# Designing a minibinder against a DUF465 domain-containing protein

The target is a DUF465 domain-containing protein from Alphaproteobacteria.

Target sequence: MIDRSEWVGGRESVLTAEEIERRLELLRVEHRDLDCAIVALSQLAQPDQLQLARLKKRKLRLRDEITMLENSLIPDIIA

Starting minibinder: QQQEEEEDDDDQELLQILLAAIISRAKGGQASSIVQFLIQSDDDAEVRQRLAQLGFSDDEIEAIIPLARIFRRRRRRRRRRQQQ

Predicted structure:
Amino acid sequence: MIDRSEWVGGRESVLTAEEIERRLELLRVEHRDLDCAIVALSQLAQPDQLQLARLKKRKLRLRDEITMLENSLIPDIIA
Amino acid sequence: QQQEEEEDDDDQELLQILLAAIISRAKGGQASSIVQFLIQSDDDAEVRQRLAQLGFSDDEIEAIIPLARIFRRRRRRRRRRQQQ
Repeated sequence: MIDRSEWVGGRESVLTAEEIERRLELLRVEHRDLDCAIVALSQLAQPDQLQLARLKKRKLRLRDEITMLENSLIPDIIA
Repeated sequence: QQQEEEEDDDDQELLQILLAAIISRAKGGQASSIVQFLIQSDDDAEVRQRLAQLGFSDDEIEAIIPLARIFRRRRRRRRRRQQQ
């Protein structure tokens, strides 16, 4: 018998599938907007490379969180 | 507490990126007022119209709009958490 989560504290200790889906929707929208911003900034006449790098790093962090939440929707007890 | 500090740092970074995109067109004092308008507006059409009136090109507006959306959405999430 496998427990999906034993961590307690804050809101993340017990997230329903519905709450995870809602958070994923928000993160996917932010990730898309961030990608659009990166593309558009890179096309300006004098793109600020430092700021582009910061946005790209943030985009990677968002991608990682999205993947983690997507994985948490897959039941571990079913092979 | 630490979650809010990290969000403040991210918000400051976004503000600097917005400012950098705007400064290519606007003077420093004007840039600050433009950023305040972008942060407070809920309407992309209003933002596009105002930036066009200020002389921003379509390419510049395309860069600014998604950054403004990210910032507004983060403000809305912060307000909801504080009201819960």

All structures and binding effects here are computed estimates, and only experiments could confirm them.

## 1. I17V+P66V

Ile17, in the binder's first helix, rests against target Gln51 and Leu55, while Pro66, in its fourth, sits against target Asp33, Cys36 and Ala37. According to the prediction, I17V+P66V makes the binder much worse at holding the target.

The mutant has no reliable placement, so its contacts cannot be read. Valine shortens the reach at position 17 and replaces a compact ring with a branched side chain at 66. Either could spoil the fit, and the starting design remains the baseline.

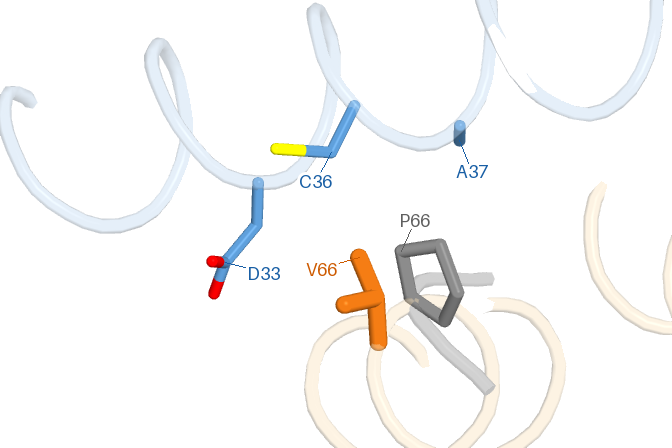
P66V beside target Asp33, Cys36 and Ala37, with the old side chain gray, the new one orange and target residues blue. In every panel, a dashed line is a polar contact in that particular model; the discussion ignores those that don't recur across predictions.

## 2. D10E+A63E

Binder Asp10, in helix 1, makes a backbone hydrogen bond with target Arg58 and a salt bridge with Arg61. Ala63, in helix 4, nestles against target Ala40 and Leu41. The mutant shows a large loss of predicted affinity and is dropped.

No convincing complex emerges. I would suspect the long, charged glutamate at 63, where a methyl group met a nonpolar surface, but the accompanying swap could also contribute.

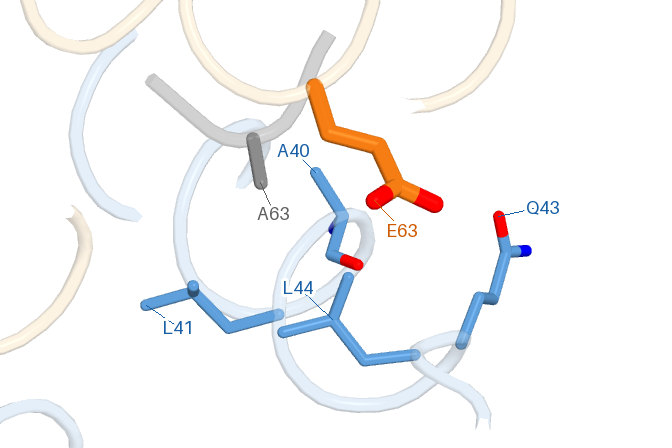
A63E with target Ala40, Leu41, Gln43 and Leu44.

## 3. R69M

Arg69, in binder helix 4, lies against target Asp33 and forms a salt bridge with it. As far as predicted binding goes, R69M is detrimental, and the baseline stays.

The docking becomes uncertain. Methionine keeps a long, flexible side chain but has no charge, which suggests that the attraction to Asp33 matters beyond simple surface contact.

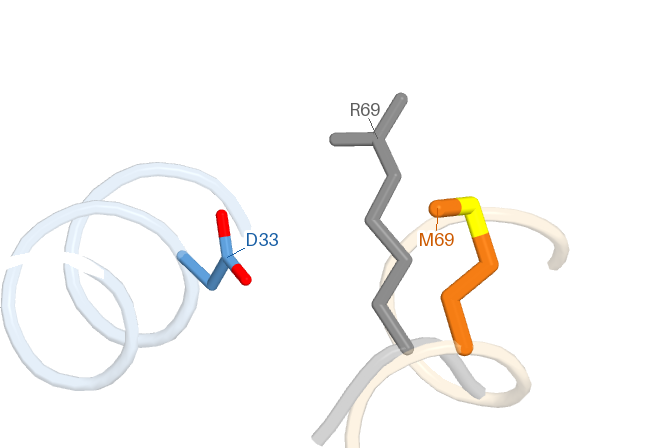
R69M next to target Asp33.

## 4. I70R

Binder Ile70, one step along that helix, fits against target Glu30, Asp33 and Leu34. The bottom line on I70R is far poorer predicted binding, so it is not kept.

The mutant finds no dependable binding mode. The two acids might seem to invite an arginine, but the likely need here is compact hydrophobic packing against Leu34 and the carbon portions of those acidic side chains.

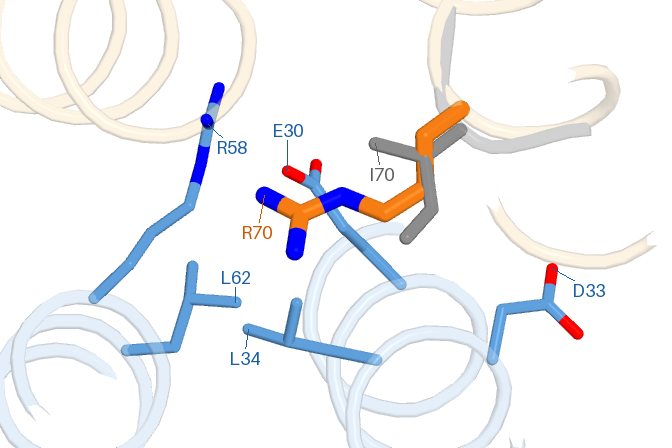
I70R laid onto the earlier design's pose, with target Glu30, Asp33, Leu34, Arg58 and Leu62.

## 5. R73E

Arg73, a turn farther along binder helix 4, also forms a salt bridge with target Asp33. With R73E, the complex is predicted to form less readily, and the baseline is unchanged.

Its geometry is too uncertain to interpret. Reversing the charge presumably turns attraction to Asp33 into repulsion, consistent with this patch preferring basic partners.

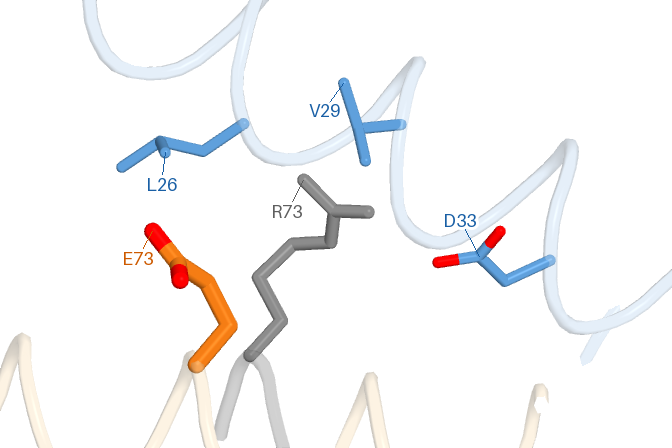
R73E with target Leu26, Val29 and Asp33.

## 6. R77Y

Binder Arg77, on the next turn, pairs with target Glu30. When R77Y is modeled, the complex is stabilized, and this mutant becomes the baseline.

Tyr77 gives up the salt bridge and lies against target Leu26, while binder Arg73 gains contacts with Leu26 and Val29. Covering this hydrophobic patch probably repays the lost ion pair, especially as binder Arg74 still pairs with Glu30.

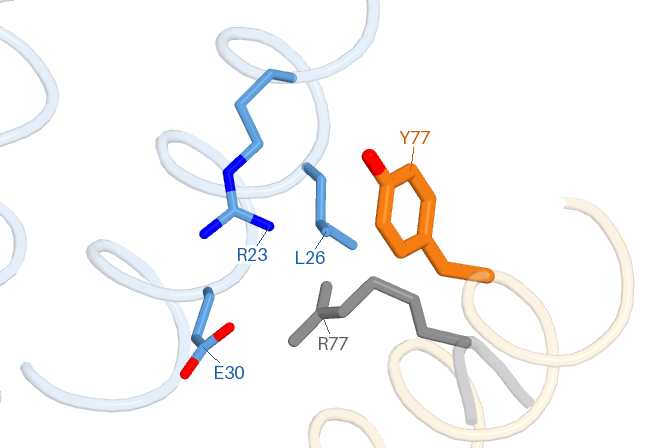
R77Y with target Arg23, Leu26 and Glu30.

## 7. L14I

Leu14, in binder helix 1, leans on target Arg58. According to the prediction, L14I leaves the binder about as good at holding the target, so leucine is retained.

Ile14 makes the same contact, suggesting that either isomer can cover the arginine's aliphatic stem. Elsewhere, binder Glu13 loses its packing against target Arg54, and binder Arg81 no longer sits near the similarly charged target Arg23. These shifts have no evident net effect.

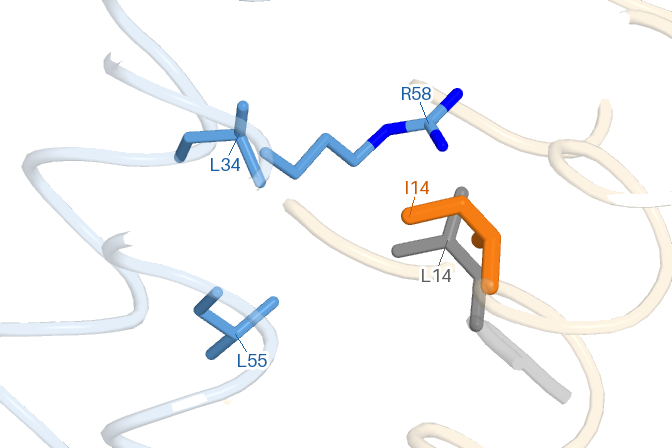
L14I with target Leu34, Leu55 and Arg58.

## 8. R74K+Y77F

In binder helix 4, Arg74 both touches and pairs with target Glu30, though it sits near the positive charge of target Arg58. Tyr77 covers target Leu26. This mutant gives a loss of predicted affinity and is set aside.

Lys74 keeps the salt bridge but now rests on Arg58 instead of Glu30, and Phe77 still meets Leu26. The binder shifts, losing the backbone hydrogen bond between its Asp10 and target Arg58, and the contact between its Arg73 and target Leu26. Both swaps are conservative, yet together they seem to disturb the seating, and I cannot separate their effects.

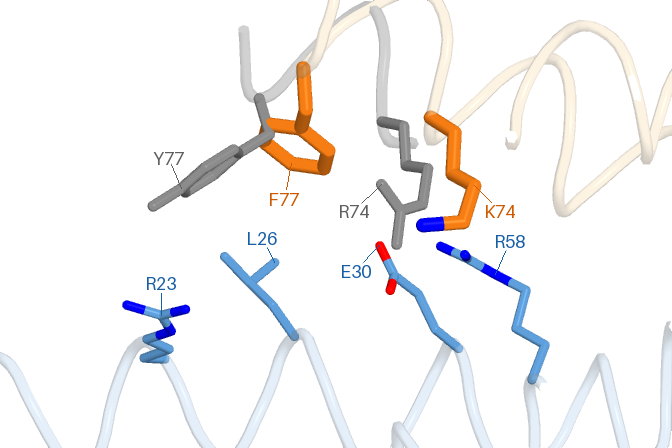
R74K+Y77F with target Arg23, Leu26, Glu30 and Arg58.

## 9. L14Y+I70R

Binder Leu14 contacts target Arg58, and Ile70 contacts target Glu30, Asp33 and Leu34. For predicted binding, L14Y+I70R is strongly detrimental, and the baseline holds.

The mutant cannot be placed with confidence. I70R was already very costly alone and could account for this result, so we learn little about tyrosine at 14 except that it offers no rescue.

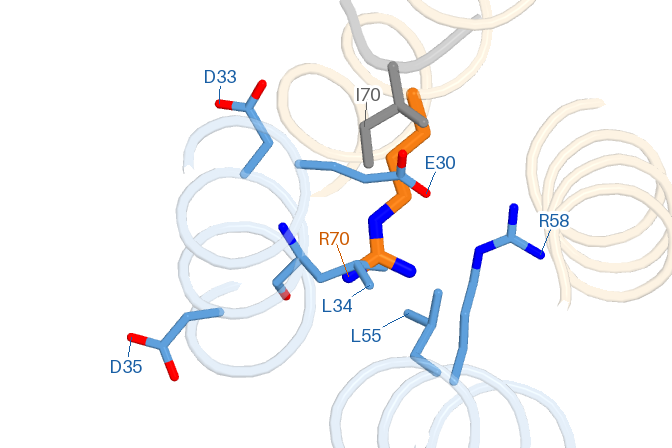
I70R superposed on the earlier design's pose, with target Glu30, Asp33, Leu34, Asp35, Leu55 and Arg58.

## 10. I22A

Ile22 belongs to binder helix 1 and makes no persistent contact with the target. The verdict on I22A is that predicted binding is essentially unaffected, and the swap is not carried forward.

Ala22 also stays clear of the target, which probably explains the tolerance. Binder Glu13 loses both its packing and its salt bridge with target Arg54, so that particular pairing may be dispensable.

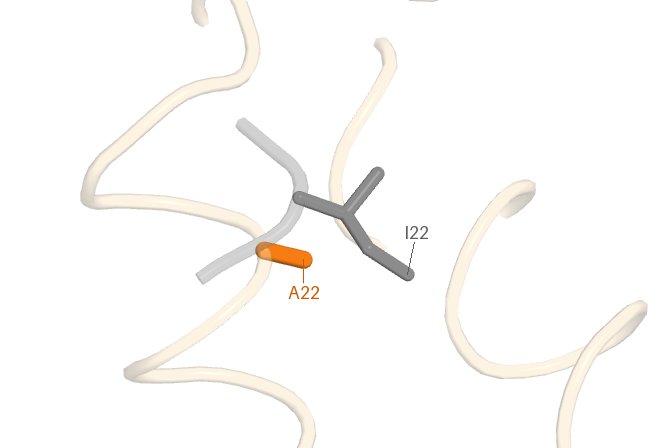
I22A, with no target residue close enough to be drawn.

## 11. D10E+R69F

Binder Asp10 touches target Arg58, makes a backbone hydrogen bond with it and pairs with Arg61. Binder Arg69 lies against target Asp33 in a salt bridge. With D10E+R69F, the complex is expected to form far less readily, so neither swap stays.

No trustworthy arrangement is found. Phenylalanine, like methionine before it, cannot supply the charge that Asp33 seems to favor. D10E has now appeared in two poor mutants, but never alone, so its share is unknown.

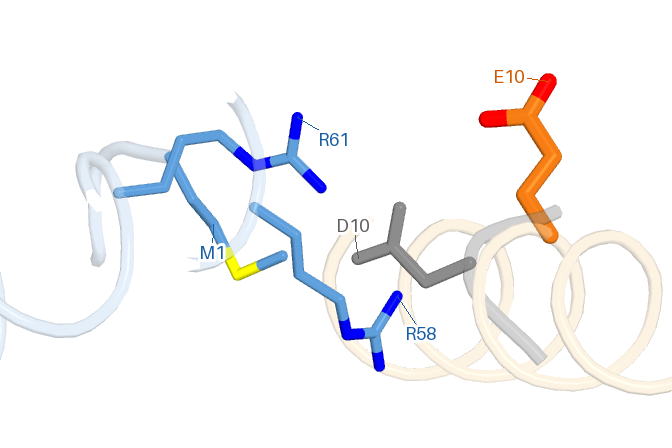
D10E laid onto the earlier design's pose, with target Met1, Arg58 and Arg61.

## 12. E13T

Glu13, in binder helix 1, rests on target Arg54 and forms salt bridges with Arg54 and Arg61. In the model, E13T destabilizes the complex, and glutamate is kept.

Thr13 has no lasting contact with the target, and binder Asp10 and Leu14 lose their hydrogen bond and packing, respectively, with target Arg58. A short, neutral side chain apparently cannot engage this basic surface, and the neighboring stretch of helix seems to loosen with it.

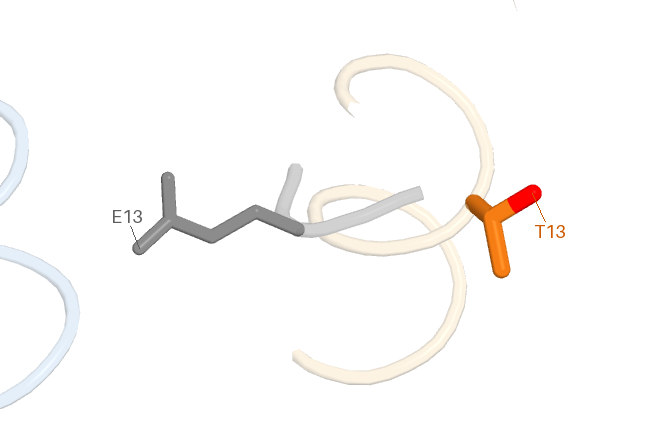
E13T, with the old binder laid onto the new pose and no target residue near enough to draw.

## 13. E13D+I70F

Binder Glu13 reaches target Arg54 and Arg61, while Ile70 sits against target Glu30, Asp33 and Leu34. The prediction is that E13D+I70F makes the binder far worse at holding the target, and the baseline stands.

The docking is again unresolved. Aspartate keeps the charge with less reach, and phenylalanine keeps the hydrophobicity with more bulk. Either mismatch could be responsible, although crowding at 70 would also fit the arginine results.

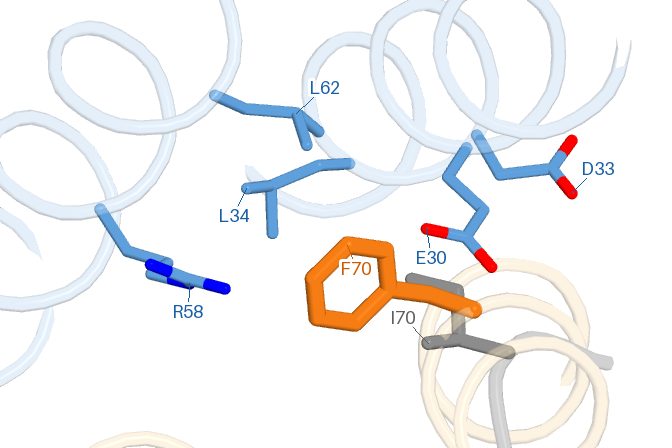
I70F with target Glu30, Asp33, Leu34, Arg58 and Leu62.

## 14. D11L+D59N

Asp11, in binder helix 1, only grazes target Arg58, and Asp59, in helix 4, brushes target Gln43 and Leu44. The mutant shows a gain in predicted affinity and becomes the baseline, carrying both swaps alongside R77Y.

Leu11 makes no sustained target contact, and Asn59 lightly touches target Ala40, Gln43 and Leu44. Binder Asp10 loses its interactions with target Arg58 and Arg61, and binder Arg74 comes near the positive target Arg23. These contacts do not explain the gain. Removing a charge beside a largely nonpolar patch might help at 59, but neither swap is tested alone.

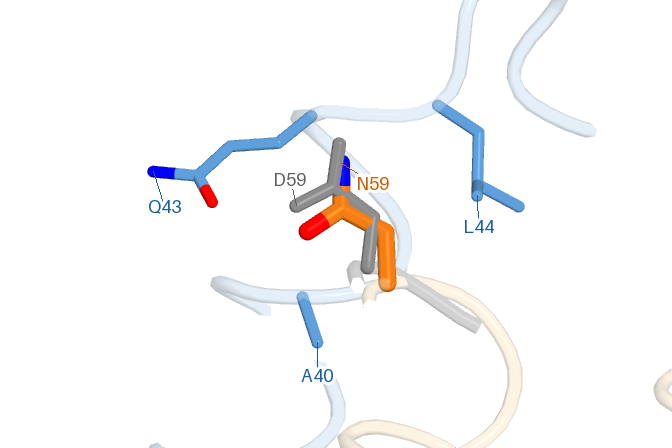
D59N with target Ala40, Gln43 and Leu44.

## 15. E62S+R69D

In binder helix 4, Glu62 makes only glancing contact with target Ala40, while Arg69 pairs with target Asp33. For predicted binding, E62S+R69D is a severe setback, and it is discarded.

The mutant has no well-defined position on the target. Placing an acid opposite Asp33 is the likelier cause, since every replacement of Arg69 has accompanied a loss, though Ser62 may contribute.

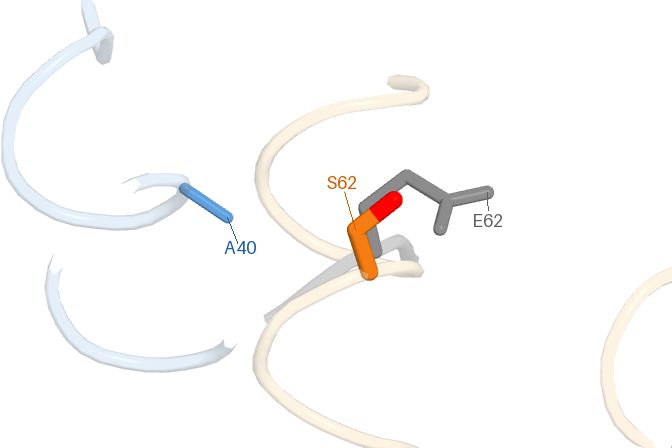
E62S superposed on the earlier design's pose, with target Ala40.

## 16. A21T+F71Y

Neither Ala21, in binder helix 1, nor Phe71, in helix 4, has a consistent contact with the target. The upshot of A21T+F71Y is improved predicted binding, and both swaps join the baseline.

Thr21 just reaches target Leu41 and Gln51, while Tyr71 remains out of contact. Binder Arg25 gains a hydrogen bond to the backbone of Gln46, in a target loop. A small adjustment of helix 1 could explain the benefit, but it cannot be assigned to either swap.

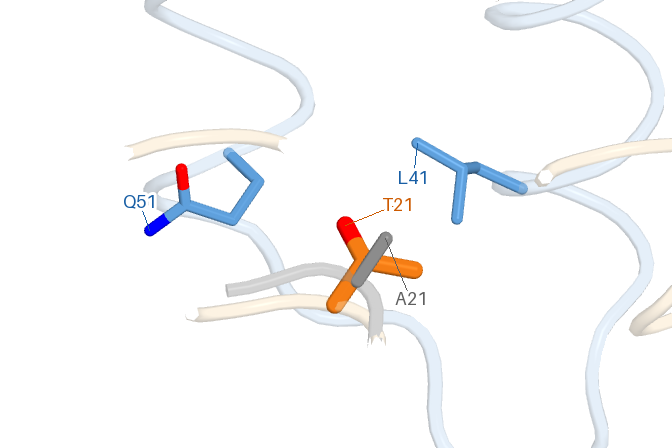
A21T with target Leu41 and Gln51.

## What this target wants from a binder

The best design carries D11L+A21T+D59N+F71Y+R77Y. It is predicted to bind far better than the start, with a confidently modeled interface.

Final minibinder: QQQEEEEDDDLQELLQILLATIISRAKGGQASSIVQFLIQSDDDAEVRQRLAQLGFSDNEIEAIIPLARIYRRRRRYRRRRQQQ

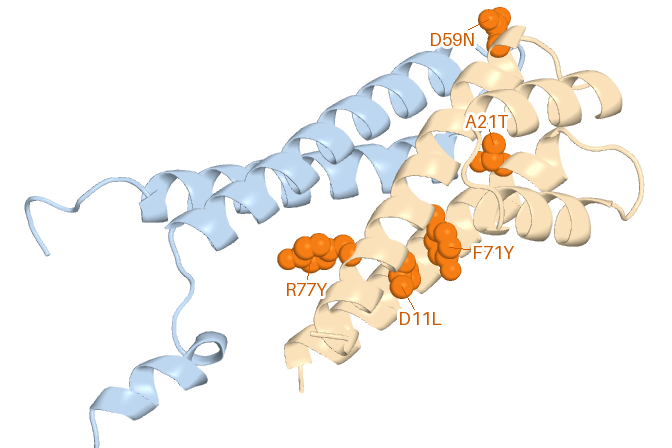
The whole final complex, with the target pale blue, the binder pale orange and side chains that differ from the start as orange spheres.

Along binder helix 4, the predictions favor compact nonpolar residues flanked by positive charges. Ala63, Pro66, Leu67 and Ile70 cover the target surface around Leu34, Ala37, Ala40 and Leu41, though only position 70 is probed alone. Arg69 and Arg73 pair with target Asp33, and Arg74 with Glu30. At 77, tyrosine is preferred to arginine: it covers target Leu26 and, in the final model, hydrogen-bonds to Arg23.

Along helix 1, the predictions favor acidic and aliphatic partners for the target's arginines. Binder Glu13 ends up paired with target Arg58 and Arg61, and Asp10 with Arg58. Leucine or isoleucine serves at 14, Ile17 meets target Arg54 and Leu55, and binder Arg25 reaches the loop at Gln46.

The models argue against removing or reversing the charges facing Asp33, putting arginine at 70, or trading Glu13 for a short, neutral residue. Glutamate at 63, valine at 17 or 66 and phenylalanine at 70 are also suspect, although each appears only in a double mutant.